The target was a nucleotidyltransferase, and the site was a largely helical patch in its C-terminal half, where hydrophobic side chains lay among charged ones.

Target sequence: MPEKSPVLYLEDILDSIEKIQKYLGDSSFDEFLENEMLIDAVIRNLEVIGEAAGHIAPEIRVKYPEIEWKKIVGLRNILIHDYSGIDLDIVWDVIKYRLNPLETNVRQVLKEEKSHEG

Starting design, a 94-residue minibinder: SARRRLRAAGLNPDDFEYAIGALIGRFQDDARKEGVERARERAGENAKRYVRQFARVRGEEHRRVIADFVAEVARENLDPDTARYLRRRLEELR

Predicted structure:
């Protein structure tokens, strides 16, 4: 049974990281906290990253252990609750310290998966 | 282990670990920019804040097991002196 190509999901992850970075630009934390549209856009894209990571088949995930697949999926689980929400300081720390390494790893995996298509 | 106790309480360690990685990344950046002593002081306060927030989201009755888990992840990923410092700061939570 052929597995679905991971390329589409990997592209979704990468696109969402790039959107977060673009939307934030040079914003300070204080500017982030005061911009409700920016907050919503960032959180939505973090959720997309978790959703896309969850769709990648386990057979692909074991090939690329440098990506913390289960933990990325788990992040989505703590981002959303209608009445209790997560601390925006924690969201900011994730953006600042986790997304660049993830982007680097996803770009490398994408390059490897695309080369196998040829 | 604290990971096992967390699971026994019905909690999924994967829910917390990406955020804890951000706590660790912030400490490492602070240590490069301002030195290890100041970075540790901030990391101690930040670790408590993370545990309080995780408990708010997942249940205050779980605060101790969550704190132990954060300390365990710190021990796995940070130098022994920093990890022991964070464990002591997290023991301040009741």
């Amino acid at each position: 049974m052929p597995e679905k190509s991971p390329v589409l999901y990997l592209e979704d992850i990468l696109d969402s990281i790039e959107k977060i970075q673009k939307y934030l630009g040079d914003s300070s934390f204080d500017e982030f906290l005061e911009n409700e549209m920016l907050i919503d856009a960032v959180i939505r894209n973090l959720e997309v990253i978790g959703e896309a990571a969850g769709h990648i088949a386990p057979e692909i995930r074991v090939k690329y252990p440098e990506i913390e697949w289960k933990k990325i999926v788990g992040l989505r689980n703590i981002l959303i609750h209608d009445y209790s929400g997560i601390d925006l300081d924690i969201v900011w720390d994730v953006i600042k310290y986790r997304l660049n390494p993830l982007e680097t790893n996803v770009r490398q995996v994408l390059k490897e998966e695309k080369s196998h298509e040829g | 282990s604290a990971r096992r106790r967390l699971r026994a309480a019905g909690l999924n360690p994967d829910d917390f670990e990406y955020a804890i990685g951000a706590l660790i990344g912030r400490f490492q950046d602070d240590a490069r920019k301002e030195g290890v002593e100041r970075a540790r002081e901030r990391a101690g306060e930040n670790a408590k804040r993370y545990v309080r927030q995780f408990a708010r989201v997942r249940g205050e009755e779980h605060r101790r097991v969550i704190a132990d888990f954060v300390a365990e992840v710190a021990r796995e990923n940070l130098d022994p002196d920093t990890a022991r410092y964070l464990r002591r700061r997290l023991e301040e939570l009741r």

The binder's second helix ran from the target's Lys70 and Lys71, across Leu75 and Val94, to Tyr97. Its third helix met the target's Gly85–Asp87 stretch and Ile90. Throughout, residues numbered below 60 are the binder's and higher ones the target's. All structures and outcomes here were computed, and none was measured. Each trial was built on, and compared with, the best design so far, called the parent.

In the first trial, the binder with A22M/D29F was predicted to be a much weaker hit than the parent. Ala22 had sat against the target's Asp93, Val94 and Arg98, while Asp29 had hydrogen-bonded to Tyr97. The variant could not be placed reliably, so its contacts were unknown. Methionine may have been too long for the alanine's space, and phenylalanine could not make the aspartate's hydrogen bond.

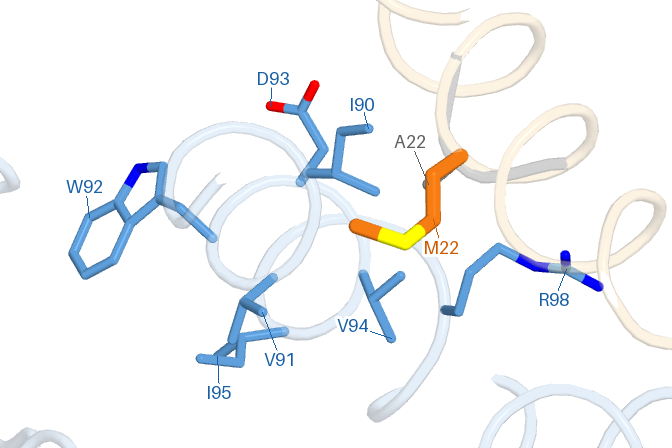
A22M, overlaid on the parent's pose near Asp93, Val94 and Arg98, with the old side chain gray, the new one orange and target residues blue. The close-ups each come from a single predicted structure, whose polar contacts are dashed; a bond that most other predictions lack is treated as absent in the text.

I'd call D14F/F54M a clear loser for predicted binding. Asp14 had rested against the target's Lys70, and Phe54 had only grazed Ile90. No dependable binding mode emerged. An aromatic ring was plausibly a poor replacement for a small polar group beside lysine, though losing Phe54 might also have disturbed the binder's own core.

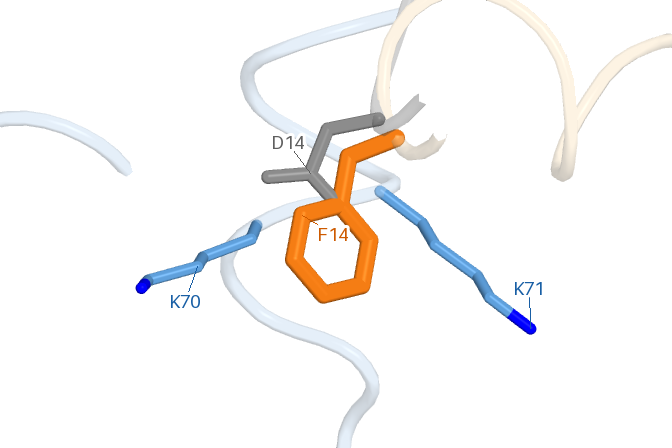
D14F beside the target's Lys70 and Lys71.

A22Q/V57E sharply weakened predicted binding and left the binder's position uncertain. Glutamine brought bulk and polarity to Ala22's spot against Val94, while glutamate put a charge where Val57 had brushed Gly85, near the target's acidic Asp87. Either could have been responsible.

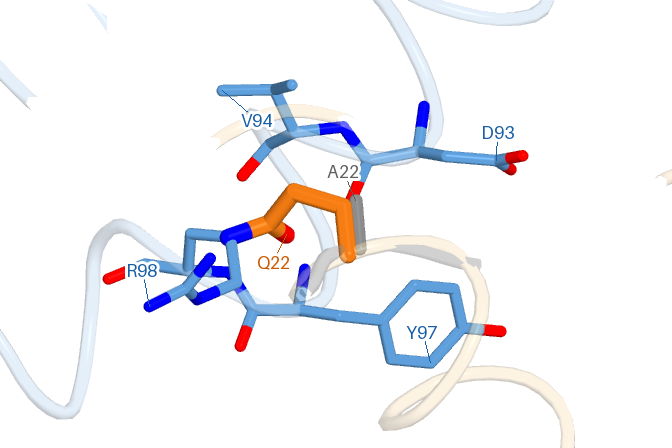
A22Q on the parent's pose, with Asp93, Val94, Tyr97 and Arg98.

With E17D/R26Y, the binder came out as a far weaker predicted hit, again without a trustworthy placement. Glu17 had formed a salt bridge with the target's Lys71, and Arg26 another with Asp93 while lying against Tyr97. Aspartate kept the charge but perhaps lacked the reach, and tyrosine exchanged a flexible cation for a rigid ring.

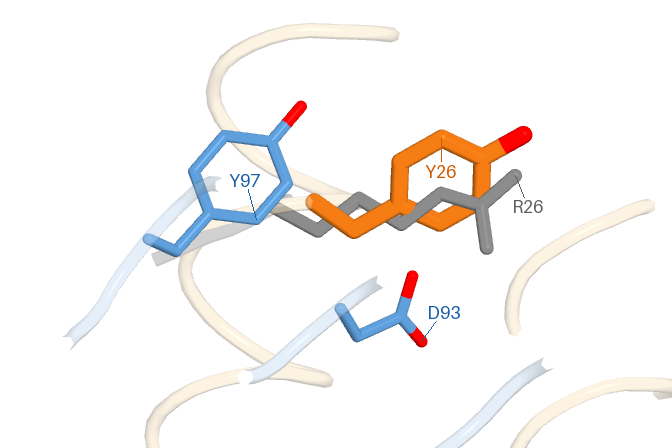
R26Y near the target's Asp93 and Tyr97.

R26S/Y50K was a heavy loser in the predictions, with no convincing complex. Both original side chains had engaged the target's Asp93, Arg26 through its salt bridge and Tyr50 through a hydrogen bond. Tyr50 had also covered Ile90. Lysine might suit the nearby acids, but it offered no broad ring to lay over an isoleucine.

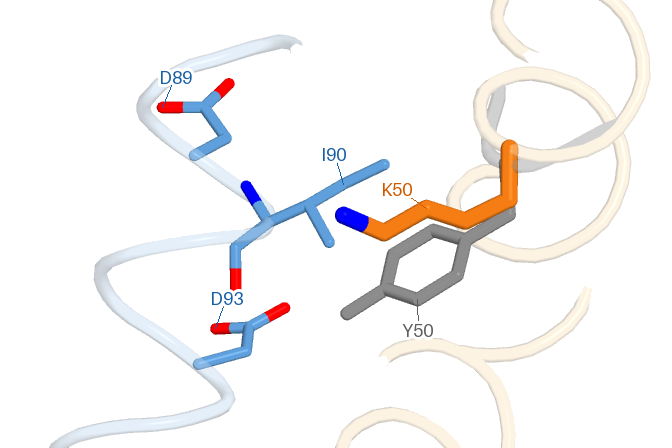
Y50K on the parent's pose, with Asp89, Ile90 and Asp93.

R26S/R58Q left predicted binding essentially unchanged, and the starting design remained the parent. Ser26 gave up the Asp93 salt bridge but still touched Tyr97, and Gln58 skimmed Asn77 and Ile78 as the arginine had. Elsewhere, the binder's Asp15 shifted from Ile78 toward Gly74 and Asn77, and Tyr18 gained a hydrogen bond to the Arg98 backbone. The salt bridge therefore looked dispensable, which made Y50K the likelier culprit in the previous trial.

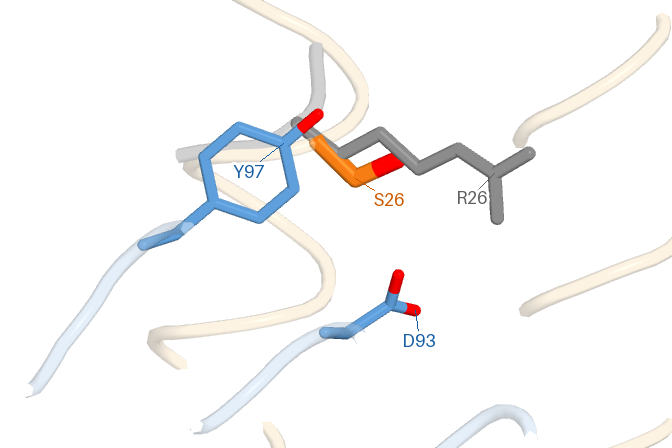
R26S with the target's Asp93 and Tyr97.

The binder with Y18F/R26V was predicted to be a stronger hit, and it became the parent. Phe18 kept the tyrosine's contacts with the target's Lys71, Ile72, Leu75, Val94 and Arg98, including a backbone hydrogen bond with Arg98. Val26 replaced the salt bridge with simple contact against Asp93 and Tyr97. Removing a hydroxyl may have suited the largely greasy pocket around position 18, but the contacts did not settle which substitution helped.

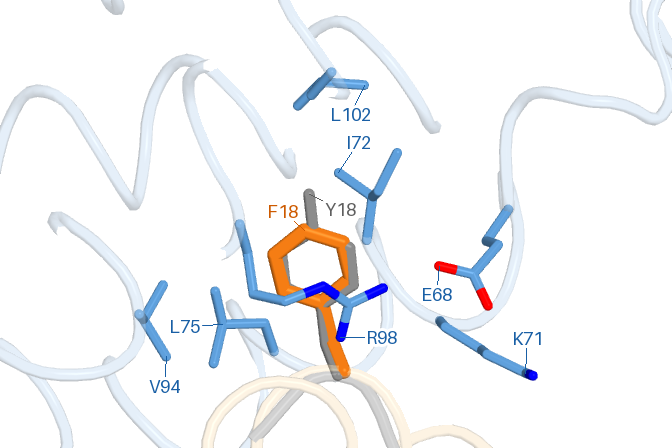
Y18F among the target's Lys71, Ile72, Leu75, Val94 and Arg98.

I'd count A22N/V26R a major loser for modelled binding, and it yielded no reliable arrangement. It restored arginine where Val26 had met Asp93 and Tyr97, and put an amide in Ala22's place against Val94. Because the starting design had accommodated Arg26, I suspected the asparagine, which is larger than alanine and less at home in a helix.

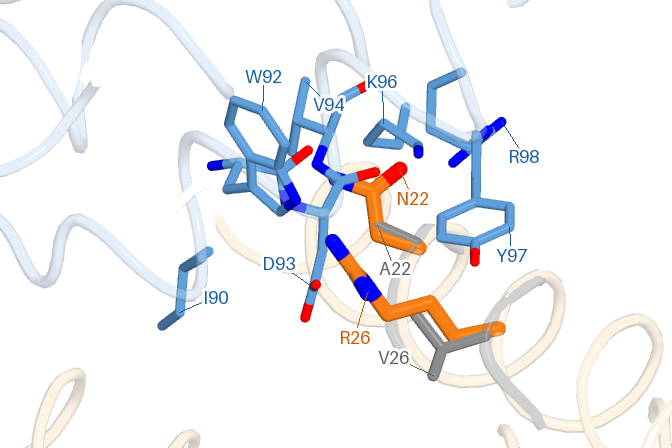
A22N/V26R on the parent's pose, with Asp93, Val94, Tyr97 and Arg98.

F18I/G25M greatly weakened computed binding, and the binder found no well-defined position. Isoleucine stayed hydrophobic, but its short, branched shape probably could not span the pocket from Lys71 to Arg98 as Phe18 had. Methionine meanwhile added bulk where Gly25 had only just reached Tyr97.

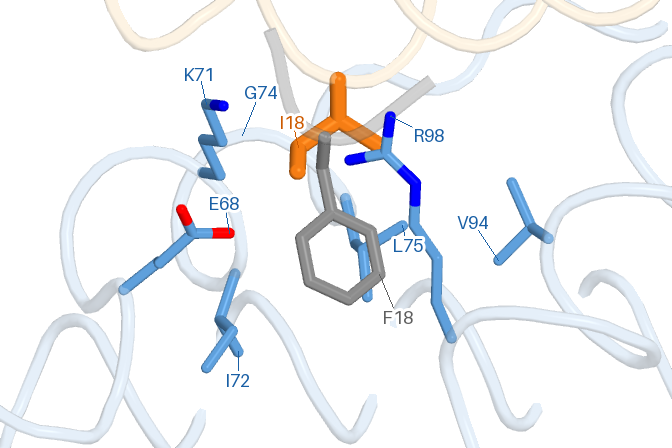
F18I with the target's Lys71, Ile72, Leu75, Val94 and Arg98.

F18Q/Q53Y gave a much weaker predicted hit, too uncertain in placement to read contacts from. Glutamine offered a polar amide to the Leu75 and Val94 surface that Phe18 had covered. Tyrosine removed the amide of Gln53, which had hydrogen-bonded to the target's Gly85 backbone while nestling against Ile86, Asp87 and Ile90. Both exchanges looked chemically mismatched.

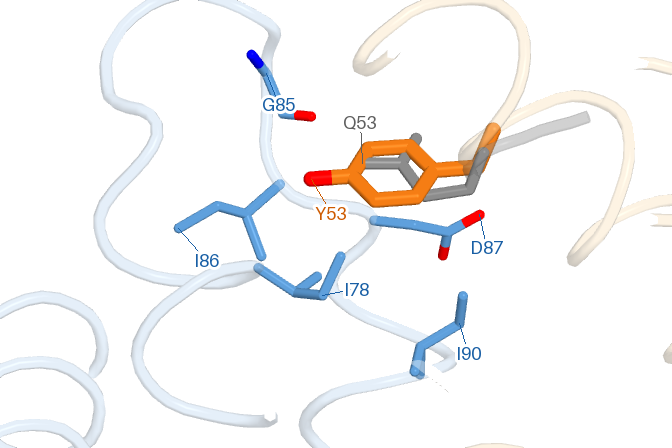
Q53Y on the parent's pose, with Gly85, Ile86, Asp87 and Ile90.

I'd call F18W/A22L a loser by a wide margin for predicted binding. It enlarged two binder residues a helical turn apart, both of which had touched Val94 and Arg98. With no credible complex to inspect, I could only infer crowding, since both replacements were hydrophobic enough for this surface.

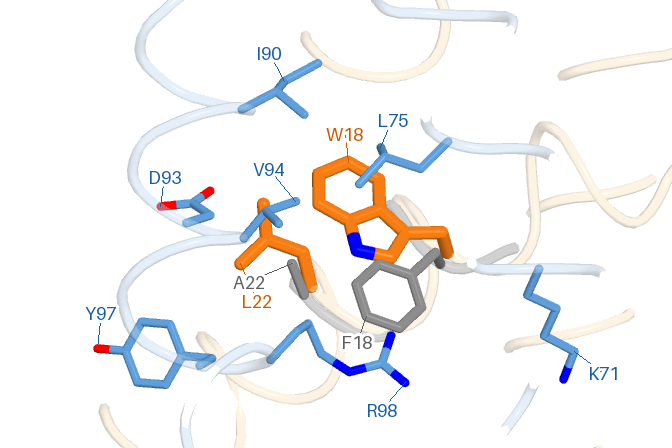
F18W/A22L on the parent's pose, with Leu75, Asp93, Val94 and Arg98.

V26I/R58Y weakened predicted binding severely, although this variant could be placed. Ile26 kept the valine's contacts with Asp93 and Tyr97. Tyr58 touched Ile78, as Arg58 had, and also reached His81, while the binder's Phe54 picked up Ile78. However, Asp15 lost Ile78, and Gln53 lost its hydrogen bond to the Gly85 backbone. The new ring may have nudged the third helix out of its preferred seat.

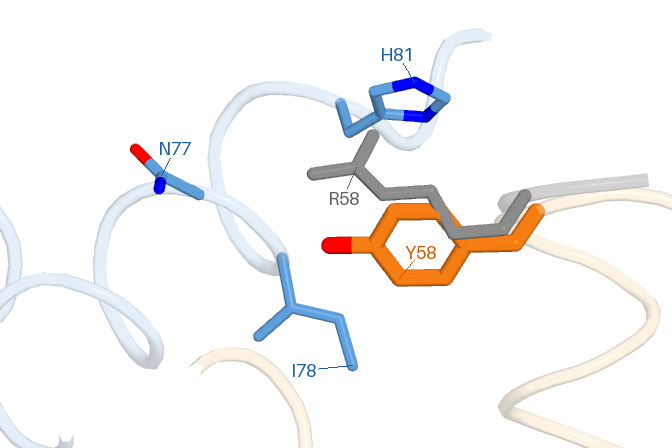
R58Y beside the target's Asn77, Ile78 and His81.

The binder carrying D15Y/G25Y was a far weaker hit in the predictions. Tyr15 lay against Asn77 and Ile78 but lacked the aspartate's hydrogen bond to Asn77. Tyr25 reached Tyr97 and Pro101, where glycine had made little contact, yet Val26 came away from Asp93 and Asp29 lost its hydrogen bond to Tyr97. The added surface apparently did not repay the lost polar interactions.

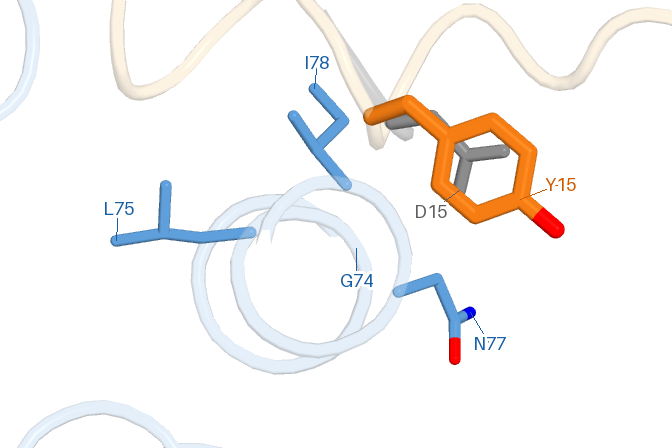
D15Y with the target's Gly74, Leu75, Asn77 and Ile78.

A19Q/G25V was, I'd say, another large loser for computed binding. Ala19 had lightly touched Ile90 and Val94, whereas Gln19 pressed against both and against Leu75. Val25 made fuller contact with Tyr97 than glycine had. No lost contact explained the result. Burying an amide among hydrophobic side chains could have been costly, as could crowding at position 25.

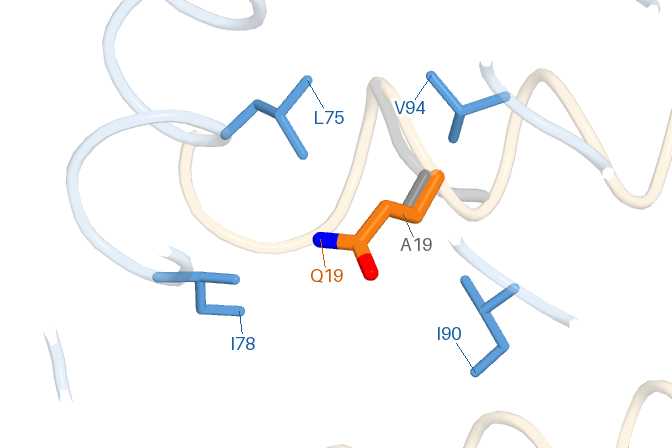
A19Q among the target's Leu75, Ile78, Ile90 and Val94.

D14N/V57I strengthened predicted binding, and this design became the parent, retaining Phe18 and Val26. Asn14 rested against Lys70 just as aspartate had. Val57 had only grazed Ile78, but Ile57 settled against Gly85 and Ile86, and the binder's Gln53 gained a hydrogen bond to the Asp87 backbone. A snugger fit against that stretch seemed the natural explanation, although neither substitution was tried alone.

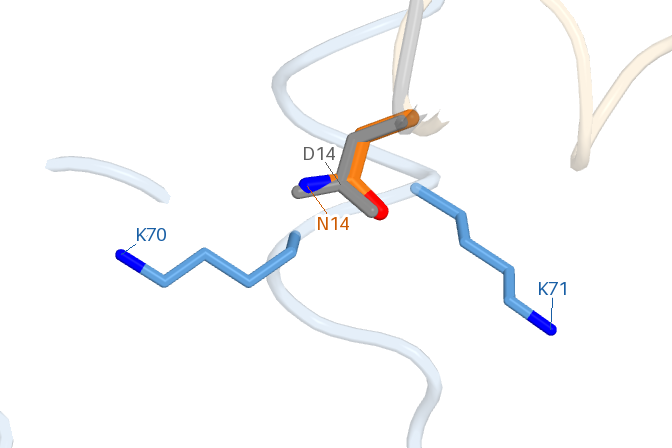
D14N beside the target's Lys70 and Lys71.

The binder with V26R/N46L was predicted to be a comparable hit, so the parent stood. Arg26 recovered the Asp93 salt bridge and kept contact with Tyr97. Leu46 brushed Asp89 and Asp93, where asparagine had made no lasting contact, and Ile57 additionally touched Ile78. The salt bridge again seemed optional. This tolerance of arginine also hinted that Y18F lay behind the earlier gain, and A22N behind the loss with A22N/V26R.

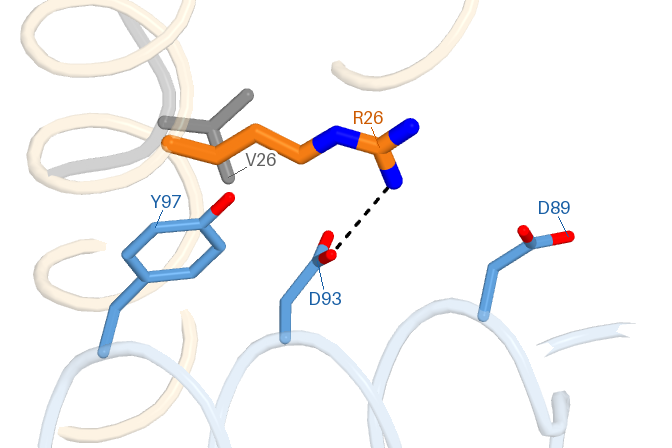
V26R with the target's Asp89, Asp93 and Tyr97.

The best design overall carried D14N/Y18F/R26V/V57I. It had a confidently modelled interface and was predicted to bind far better than the starting design.

Final design: SARRRLRAAGLNPNDFEFAIGALIGVFQDDARKEGVERARERAGENAKRYVRQFARIRGEEHRRVIADFVAEVARENLDPDTARYLRRRLEELR

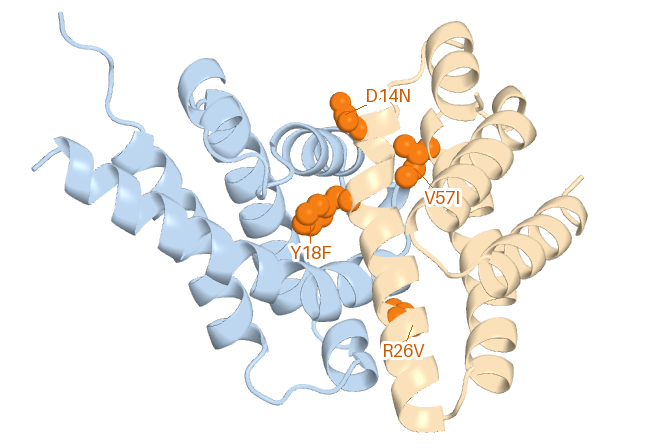
The whole final complex, with the target pale blue, the binder pale orange and the side chains that differ from the start as orange spheres.

Because substitutions always came in pairs, preferences at single positions remained inferences. On the binder's second helix, the predictions favored phenylalanine at 18, in the pocket around the target's Ile72, Leu75 and Val94, with small residues following it: alanine at 19 and 22, and glycine at 25. Around that core they favored a small polar residue at 14 beside Lys70, Asp15 for Asn77, Glu17 for Lys71 and Asp29 for Tyr97. Position 26 was more forgiving, with valine, serine and arginine all appearing in designs that held their ground.

On the third helix, the favored design kept Arg49 paired with the target's Asp87 and Asp89, although that position was never varied. It also had Tyr50 covering Ile90 and bonding to Asp93, the Gln53 amide engaging the Gly85 and Asp87 backbone, and isoleucine at 57 against Gly85 and Ile86. The predictions argued against enlarging positions 19, 22 or 25, putting isoleucine, glutamine or tryptophan at 18, and trading polar side chains for aromatic rings at the rim. They favored modest changes in shape and polarity that preserved the existing hydrogen bonds to the target.